# Shaping a nanobody against SixA

The target is the phosphohistidine phosphatase SixA, an enzyme that removes phosphate from histidine side chains in proteins.

Target sequence: MKLYLVHHGEARSKEEDPDRNLTEKGLEDVRRVVAYASRHMEIRPAQIIHSGKTRAKQTADVWAENLKPSRGIIAMEYLNPMDNPAVWAERVSDAGDDLMLVGHLPHIKRMTSLLLCGNPDNAIVNFQNGGIVCLSREENGNWAVCWFILPSMVS

The binder is a nanobody of 120 residues, whose three variable loops (CDR1, CDR2 and CDR3) are carried on a framework.

Starting nanobody sequence: QVQLQESGGGLVQAGGSLRLSCAASGSISKIYSEGWYRQAPGKQRELVAAIGRKGRKYYANSVKGRFTISRDNAANTVYLQMNSLKPEDTAVYYCNVYGASRDEENVDYWGQGTQVTVSS

Computed backbone of the complex, before any changes:
């Protein structure tokens, strides 16, 4: 089972934009990462799930336009920045289908650490806005990093 | 349509025990996780315990050693045994199923909630 963890693209500050829409750079970064990843990797999540915050939804929309997941896009609870990472860590541990989650820091970083080493507070993977990390659940139930693609890595 | 029915809540003295039940009905094609959440007044709803499809269990630190989650697959029912109850355990307890229906993938189902009140 493959799990794709996406950090939303760069967003405007709340003072500039109460809805915190993606910046032009943030949207461009997401588009470049999507294009590169789709060209070089097999990415077939059954569904894309996001927090419901505008910046996460806008990021998910760019991925969905390219990937066209068979079950579409949905907003779900417990993907906000300060949510308990154990909720989604438990949910994905027995999921059968590949999934993409579009979320926020520190949540997705803590979730990644919880899956990889059992401790959400150990820093293992650093995210960038608009970046993606691919994790796999192995047959023994352990998680591993497959690859990651960050906007700074692609042109 | 999936429905979750909680039972077993009530008023109990500190140090006492309660057993919550959550019976699921309707068309659930896959269950990935089942859990109990609680919401005290003025607080966010928090995960208390979860059980995965293969029986893996999770407990919040505040309840570890006191609460036990279990599942009866034949009865399609999940239980929460709550021992050594404290006033801090006072909350509405919600059953949750994360899974799939025939028509939708990655769906949350929630019960109506059952009140647990622990008096000192």
């Amino acid at each position: 089972m493959k799990l794709y963890l996406v950090h939303h693209g760069e967003a405007r500050s709340k003072e500039e934009d109460p809805d915190r829409n993606l910046t032009e750079k943030g949207l461009e970064d997401v588009r470049r990462v999507v294009a590169y990843a789709s060209r070089h990797m097999e990415i077939r999540p059954a569904q894309i799930i996001h927090s419901g915050k505008t910046r996460a939804k806008q990021t998910a929309d760019v991925w969905a336009e390219n990937l066209k997941p068979s079950r579409g896009i949905i907003a779900m609870e417990y993907l906000n920045p300060m949510d308990n990472p154990a909720v989604w860590a438990e949910r994905v541990s027995d999921a059968g289908d590949d999934l993409m989650l579009v979320g926020h820091l520190p949540h997705i970083k803590r979730m990644t650490s919880l899956l990889l080493c059992g401790n959400p507070d150990n820093a293992i993977v650093n995210f960038q806005n608009g970046g993606i990390v691919c994790l796999s659940r192995e047959e023994n139930g352990n998680w591993a990093v497959c690859w990651f693609i960050l906007p700074s890595m692609v042109s | 349509q999936v429905q979750l029915q909680e039972s077993g809540g009530g008023l109990v003295q500190a140090g006492g025990s309660l057993r919550l039940s959550c019976a699921a009905s309707g068309s659930i094609s896959k269950i990935y996780s089942e859990g109990w959440y609680r919401q005290a007044p003025g607080k966010q709803r928090e995960l208390v315990a979860a059980i995965g499809r293969k029986g893996r269990k999770y407990y919040a630190n505040s309840v570890k050693g006191r609460f036990t989650i279990s599942r009866d697959n034949a009865a399609n029912t999940v239980y929460l045994q709550m021992n050594s109850l404290k006033p801090e355990d006072t909350a509405v307890y919600y059953c949750n199923v994360y899974g799939a229906s025939r028509d939708e993938e990655n769906v949350d189902y929630w019960g109506q909630g059952t009140q647990v009140t622990v008096s000192s």

Residues are numbered sequentially along each chain, without an antibody numbering scheme. The site on SixA centres on a helical stretch from Ala86 to Asp94, which includes the charged Glu90 and Arg91. Beside it lie strand residues such as Gln47, Ile49 and Met76, and loop residues such as Arg71, Tyr78 and Ala95.

All structures here are computer models, and every effect on binding is predicted from them rather than measured. Each round makes a mutation in the template, meaning the best design so far, and compares the variant with it.

## The three loops at the site

Is Gly52Arg, in CDR2, predicted to let the binder engage the target more strongly? No, far less strongly. The binder's Gly52 only grazes the target's Asp94, and with arginine there the complex has no reliable pose. A positive charge looks attractive near an aspartate, but there is probably no room for so long a side chain.

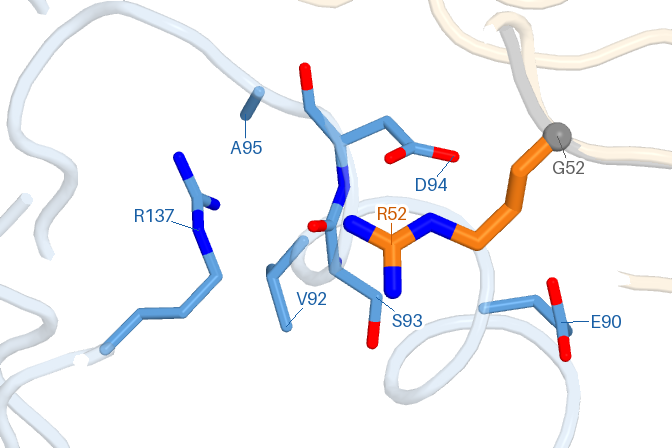
Gly52Arg laid onto the template's pose near the target's Glu90, Ser93 and Asp94, with the old side chain gray, the new one orange and target residues blue. In every panel, a dashed line is a polar contact in that particular model; the description keeps to bonds found in a majority of the models.

Is Asn106Ala, in CDR3, a gain-of-affinity mutation in the model? No, it sharply reduces predicted affinity. The template's Asn106 hydrogen-bonds to the target's Gln47 and rests against both Gln47 and Ile49. Alanine has no amide and less reach, which may be why the variant finds no convincing placement.

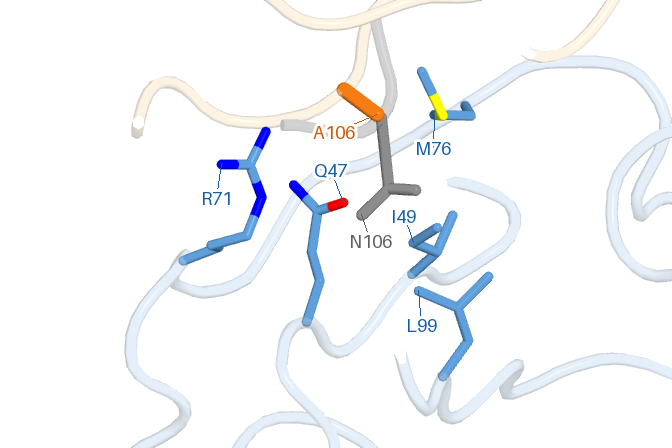
Asn106Ala with the target's Gln47, Ile49, Arg71, Met76 and Leu99.

In terms of predicted binding, is Ser33Gly, in CDR1, an improvement or a regression? A large regression. The binder's Ser33 sits against the target's Arg91, whereas the glycine variant cannot be placed with confidence. Removing the side chain plausibly costs that contact and loosens the backbone.

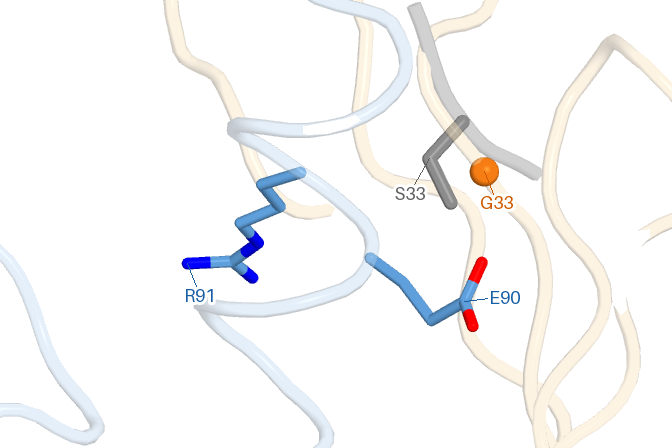
Ser33Gly beside the target's Glu90 and Arg91.

With Gly52Val, in CDR2, is the binder expected to become less sticky toward the target? Yes, much less sticky. Glycine's light touch on the target's Asp94 gives way to an uncertain pose. Since both a long, charged residue and a short, nonpolar one fail here, the likely need is for glycine's tiny size or its backbone freedom.

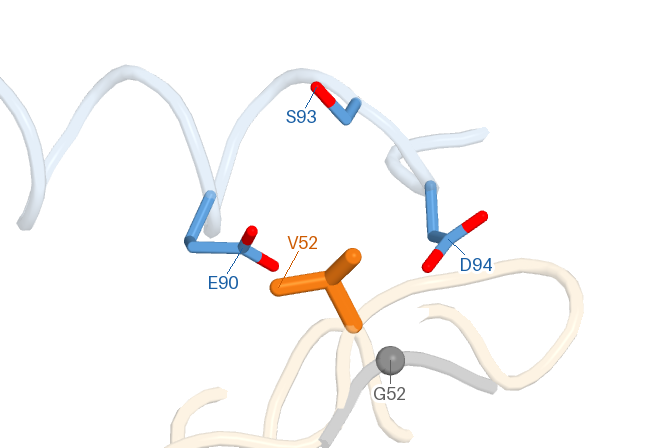
Gly52Val laid onto the template's pose near the target's Glu90, Ser93 and Asp94.

Will Asp108Thr, in CDR3, strengthen the modelled engagement with the target? No, it weakens it greatly. The binder's Asp108 forms a salt bridge with the target's Arg91 and lies against Met76, although it is also near the like-charged Glu77. Threonine leaves no dependable pose, suggesting that the bridge is worth more than any relief from repulsion.

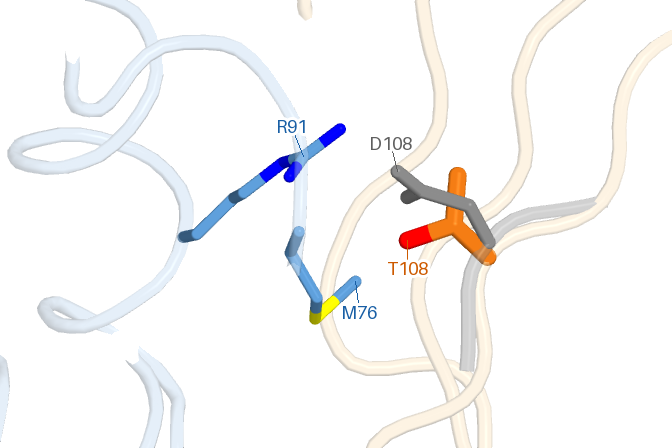
Asp108Thr laid onto the template's pose with the target's Met76 and Arg91.

## CDR1 and the end of the target helix

Does Tyr32Asp, in CDR1, bring a predicted gain of affinity? No, it brings a steep loss. The binder's Tyr32 leans on the target's Ala95, and the aspartate variant has no settled position. It gives up a broad aromatic surface and adds negative charge near the target's Asp94 and Asp97, and either change could hurt.

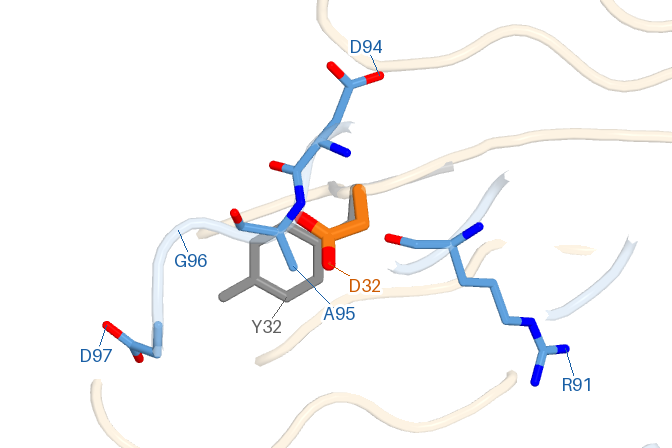
Tyr32Asp laid onto the template's pose near the target's Arg91, Asp94, Ala95 and Asp97.

Is Tyr32Met a step forward or back for computed binding? A long step back. Methionine is uncharged and hydrophobic, so it might seem able to cover the target's Ala95 as tyrosine does, yet no trustworthy pose emerges. Charge alone therefore cannot explain the sensitivity of this position.

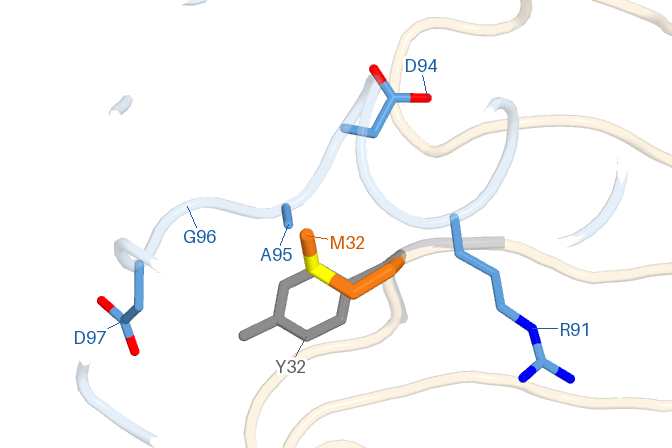
Tyr32Met laid onto the template's pose near the target's Asp94, Ala95 and Gly96.

Does Tyr32Asn make the binder less sticky in the prediction? Yes, by a wide margin. With a small, neutral amide replacing the ring that meets the target's Ala95, the placement is again uncertain. All three replacements lack that ring, so its flat, rigid shape is probably what suits this spot.

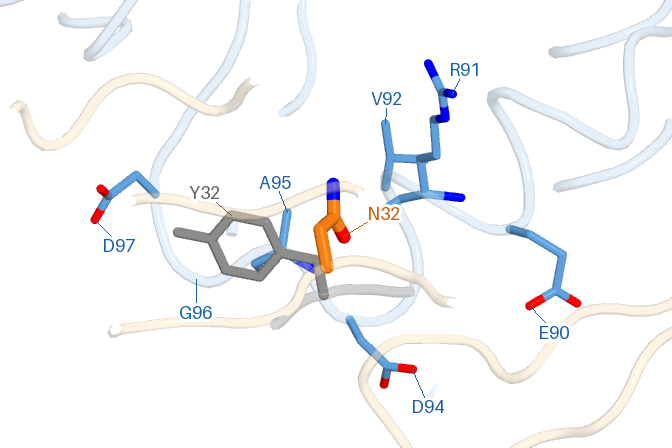
Tyr32Asn laid onto the template's pose near the target's Arg91, Asp94, Ala95 and Gly96.

Should we expect Ser33Asp, also in CDR1, to engage the target more strongly? No, the predicted binding is far weaker. Aspartate could in principle pair with the target's Arg91, which serine already touches, but the model reaches no firm pose. Taken with Ser33Gly, this suggests a snug space needing a small, neutral side chain; the target's nearby Glu90 may also repel an acid.

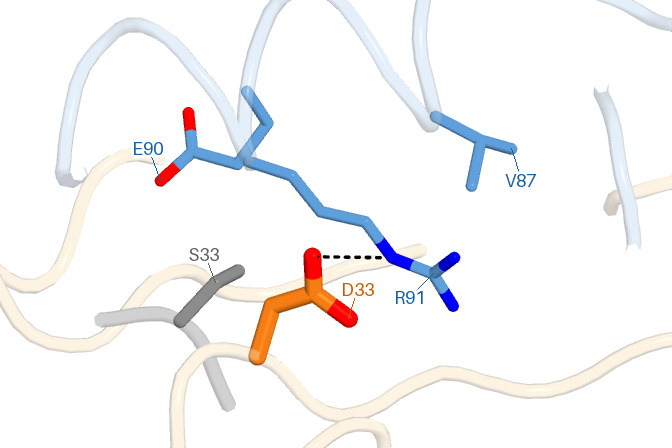
Ser33Asp with the target's Val87, Glu90 and Arg91.

## CDR2 and CDR3 across the charged surface

Is Arg56Thr, in CDR2, predicted to raise affinity? No, it lowers it markedly. The template's Arg56 makes salt bridges to the target's Glu90 and Asp94. Threonine has neither the charge nor the length for these, a likely reason why the variant has no reliable pose.

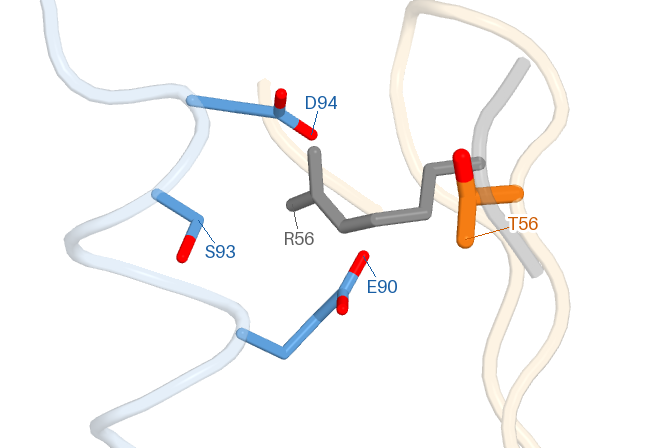
Arg56Thr facing the target's Glu90, Ser93 and Asp94.

For modelled binding, is Asn96Lys, at the base of CDR3, an improvement or a regression? A severe regression. The binder's Asn96 just brushes the target's Arg91, and the lysine variant cannot be positioned with any certainty. A longer, positive side chain may crowd and repel that arginine.

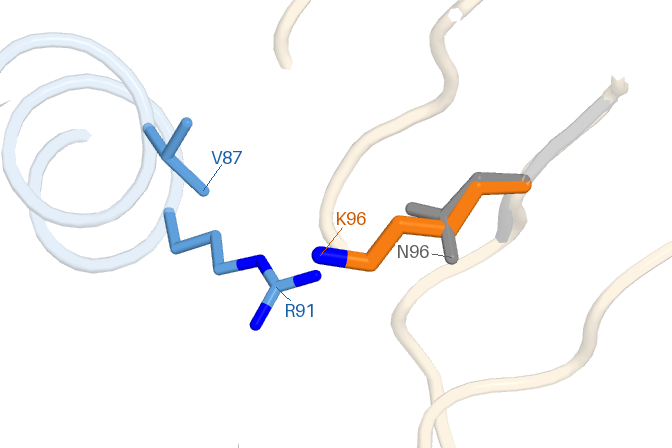
Asn96Lys laid onto the template's pose with the target's Val87 and Arg91.

With Asp103Ser, in CDR3, does the binder's predicted stickiness drop? No, it becomes much stickier, and this variant is the new template. Neither aspartate nor serine at this position keeps a steady contact with SixA, but elsewhere the binder's Asn96 gains a hydrogen bond to the target's Arg91. The effect seems indirect. Removing one charge from a run of acidic residues may let the loop settle differently, though the contacts do not reveal how.

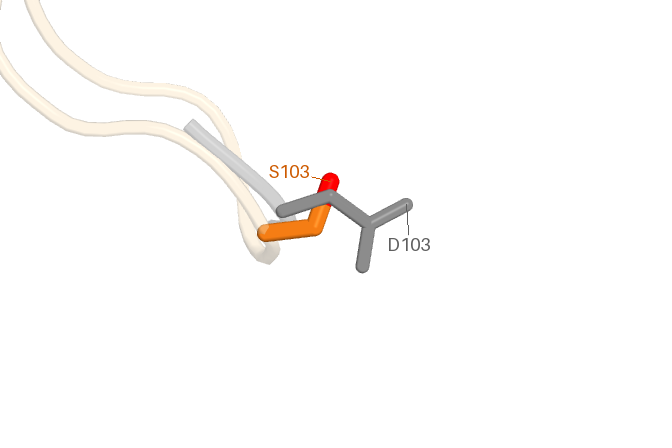
Asp103Ser, with no target residue close enough to be drawn.

On the template carrying Ser103, is Gly52Arg predicted to let the binder engage more strongly? No, far less strongly. Gly52 still only skims the target's Asp94, and arginine again leaves the pose unresolved. The change in CDR3 apparently does nothing to make room in CDR2.

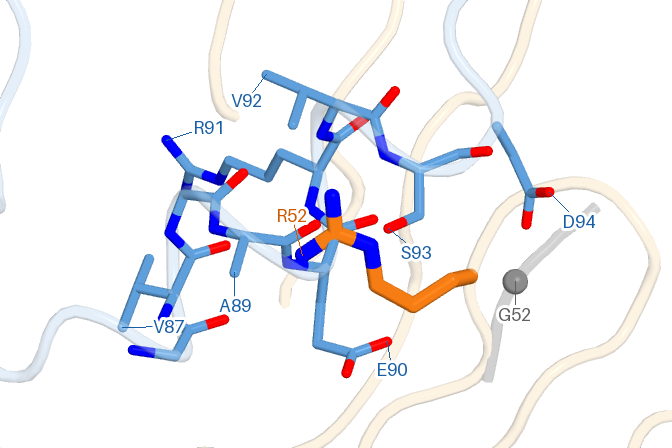
Gly52Arg laid onto the current template's pose beside the target's helix from Ala86 to Asp94.

Is Arg56Met, in CDR2, a gain-of-affinity mutation by computation? No, predicted affinity falls a long way. In this template Arg56 forms a salt bridge with the target's Glu90, while the methionine variant has no convincing pose. Methionine keeps much of arginine's length, so its failure alongside threonine points to the charged tip as the important part.

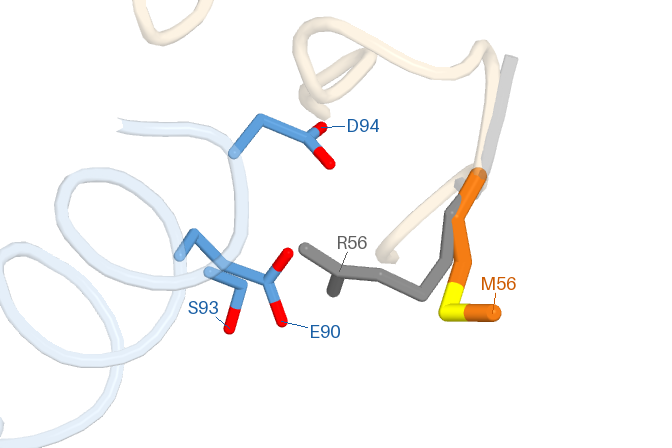
Arg56Met laid onto the template's pose near the target's Glu90, Ser93 and Asp94.

Is Glu104Gly, in CDR3, an improvement or a regression in predicted binding? An improvement, and it joins Ser103 in the template. The binder's Glu104 hardly reaches the target's Arg71, despite their opposite charges, whereas Gly104 hydrogen-bonds to it through the backbone. Glycine's flexibility probably lets the main chain come close enough.

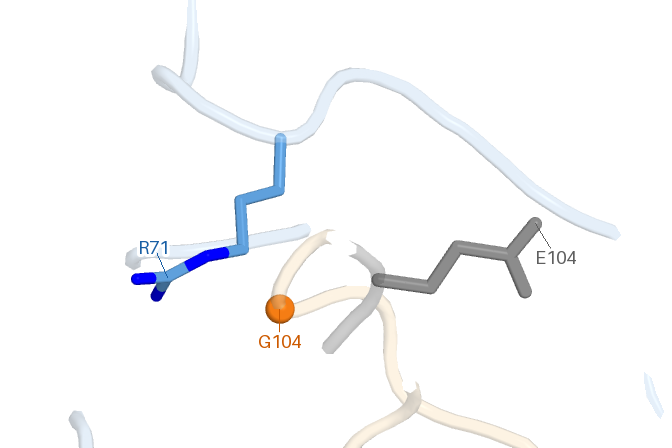
Glu104Gly beside the target's Arg71.

With Lys54Ser, in CDR2, is the binder expected to be less sticky? No, it is predicted to be stickier, and the mutation is kept. The binder's Lys54 makes only glancing contact with the target's Asp94, but Ser54 hydrogen-bonds to it through both side chain and backbone. A short, well-placed hydroxyl seems to serve this aspartate better than a long, mobile positive charge.

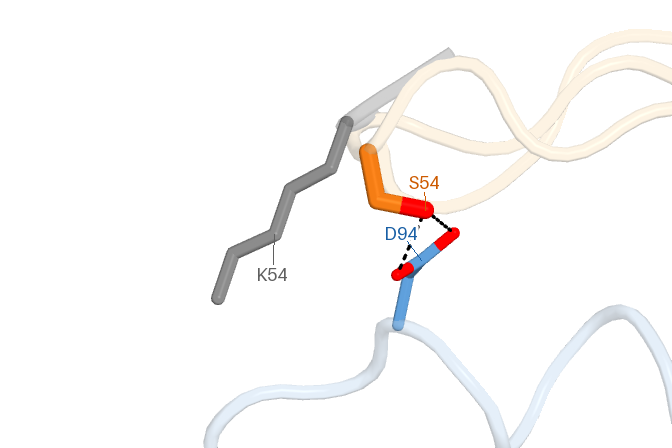
Lys54Ser beside the target's Asp94.

## The assembled interface

The best design overall carries Lys54Ser/Asp103Ser/Glu104Gly. Its predicted binding is far better than that of the starting nanobody, and its interface is modelled with confidence.

Final nanobody sequence: QVQLQESGGGLVQAGGSLRLSCAASGSISKIYSEGWYRQAPGKQRELVAAIGRSGRKYYANSVKGRFTISRDNAANTVYLQMNSLKPEDTAVYYCNVYGASRSGENVDYWGQGTQVTVSS

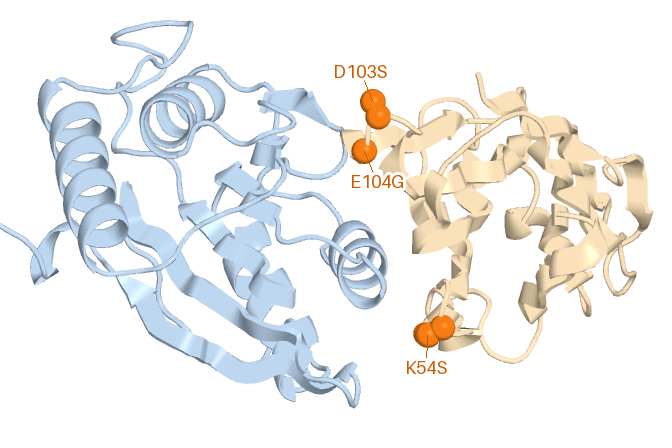
The whole final complex, with the target pale blue, the binder pale orange and the side chains that differ from the start shown as orange spheres.

## What SixA wants from a binder

Around the target's Arg91, the predictions favor an acidic Asp108 for the salt bridge, a neutral Asn96 for a hydrogen bond and a small Ser33 for close packing. At the acidic side of the helix, they favor a long, positive Arg56 reaching the target's Glu90 and a short, polar Ser54 bonding to Asp94, with glycine kept at binder position 52. An aromatic Tyr32 is preferred over the target's Ala95, and the amide of Asn106 against the target's Gln47 and Ile49. In the middle of CDR3, Ser103 and Gly104 are favored over the original acids, with the glycine offering its backbone to the target's Arg71.

Other contacts hold in both the starting and final models but are not tested by mutation. The binder's Tyr37, Leu47, Tyr58 and Trp110 cover the target's Tyr78, Ala86 and Val87, while its Tyr98 lies on the target's Met76, Trp88 and Arg91, and its Arg53 bonds to the target's Asp94.

The predictions argue against adding bulk at binder position 52, removing the ring at 32, swapping serine at 33 for glycine or an acid, trimming the amide at 106, or neutralizing 56 or 108. They also warn against placing a lysine at 96 or choosing a residue merely because an opposite charge lies nearby. On this surface, the modelled charge pairs worth keeping are those that actually meet, and a charged side chain that makes little contact can be worth trading for a smaller one.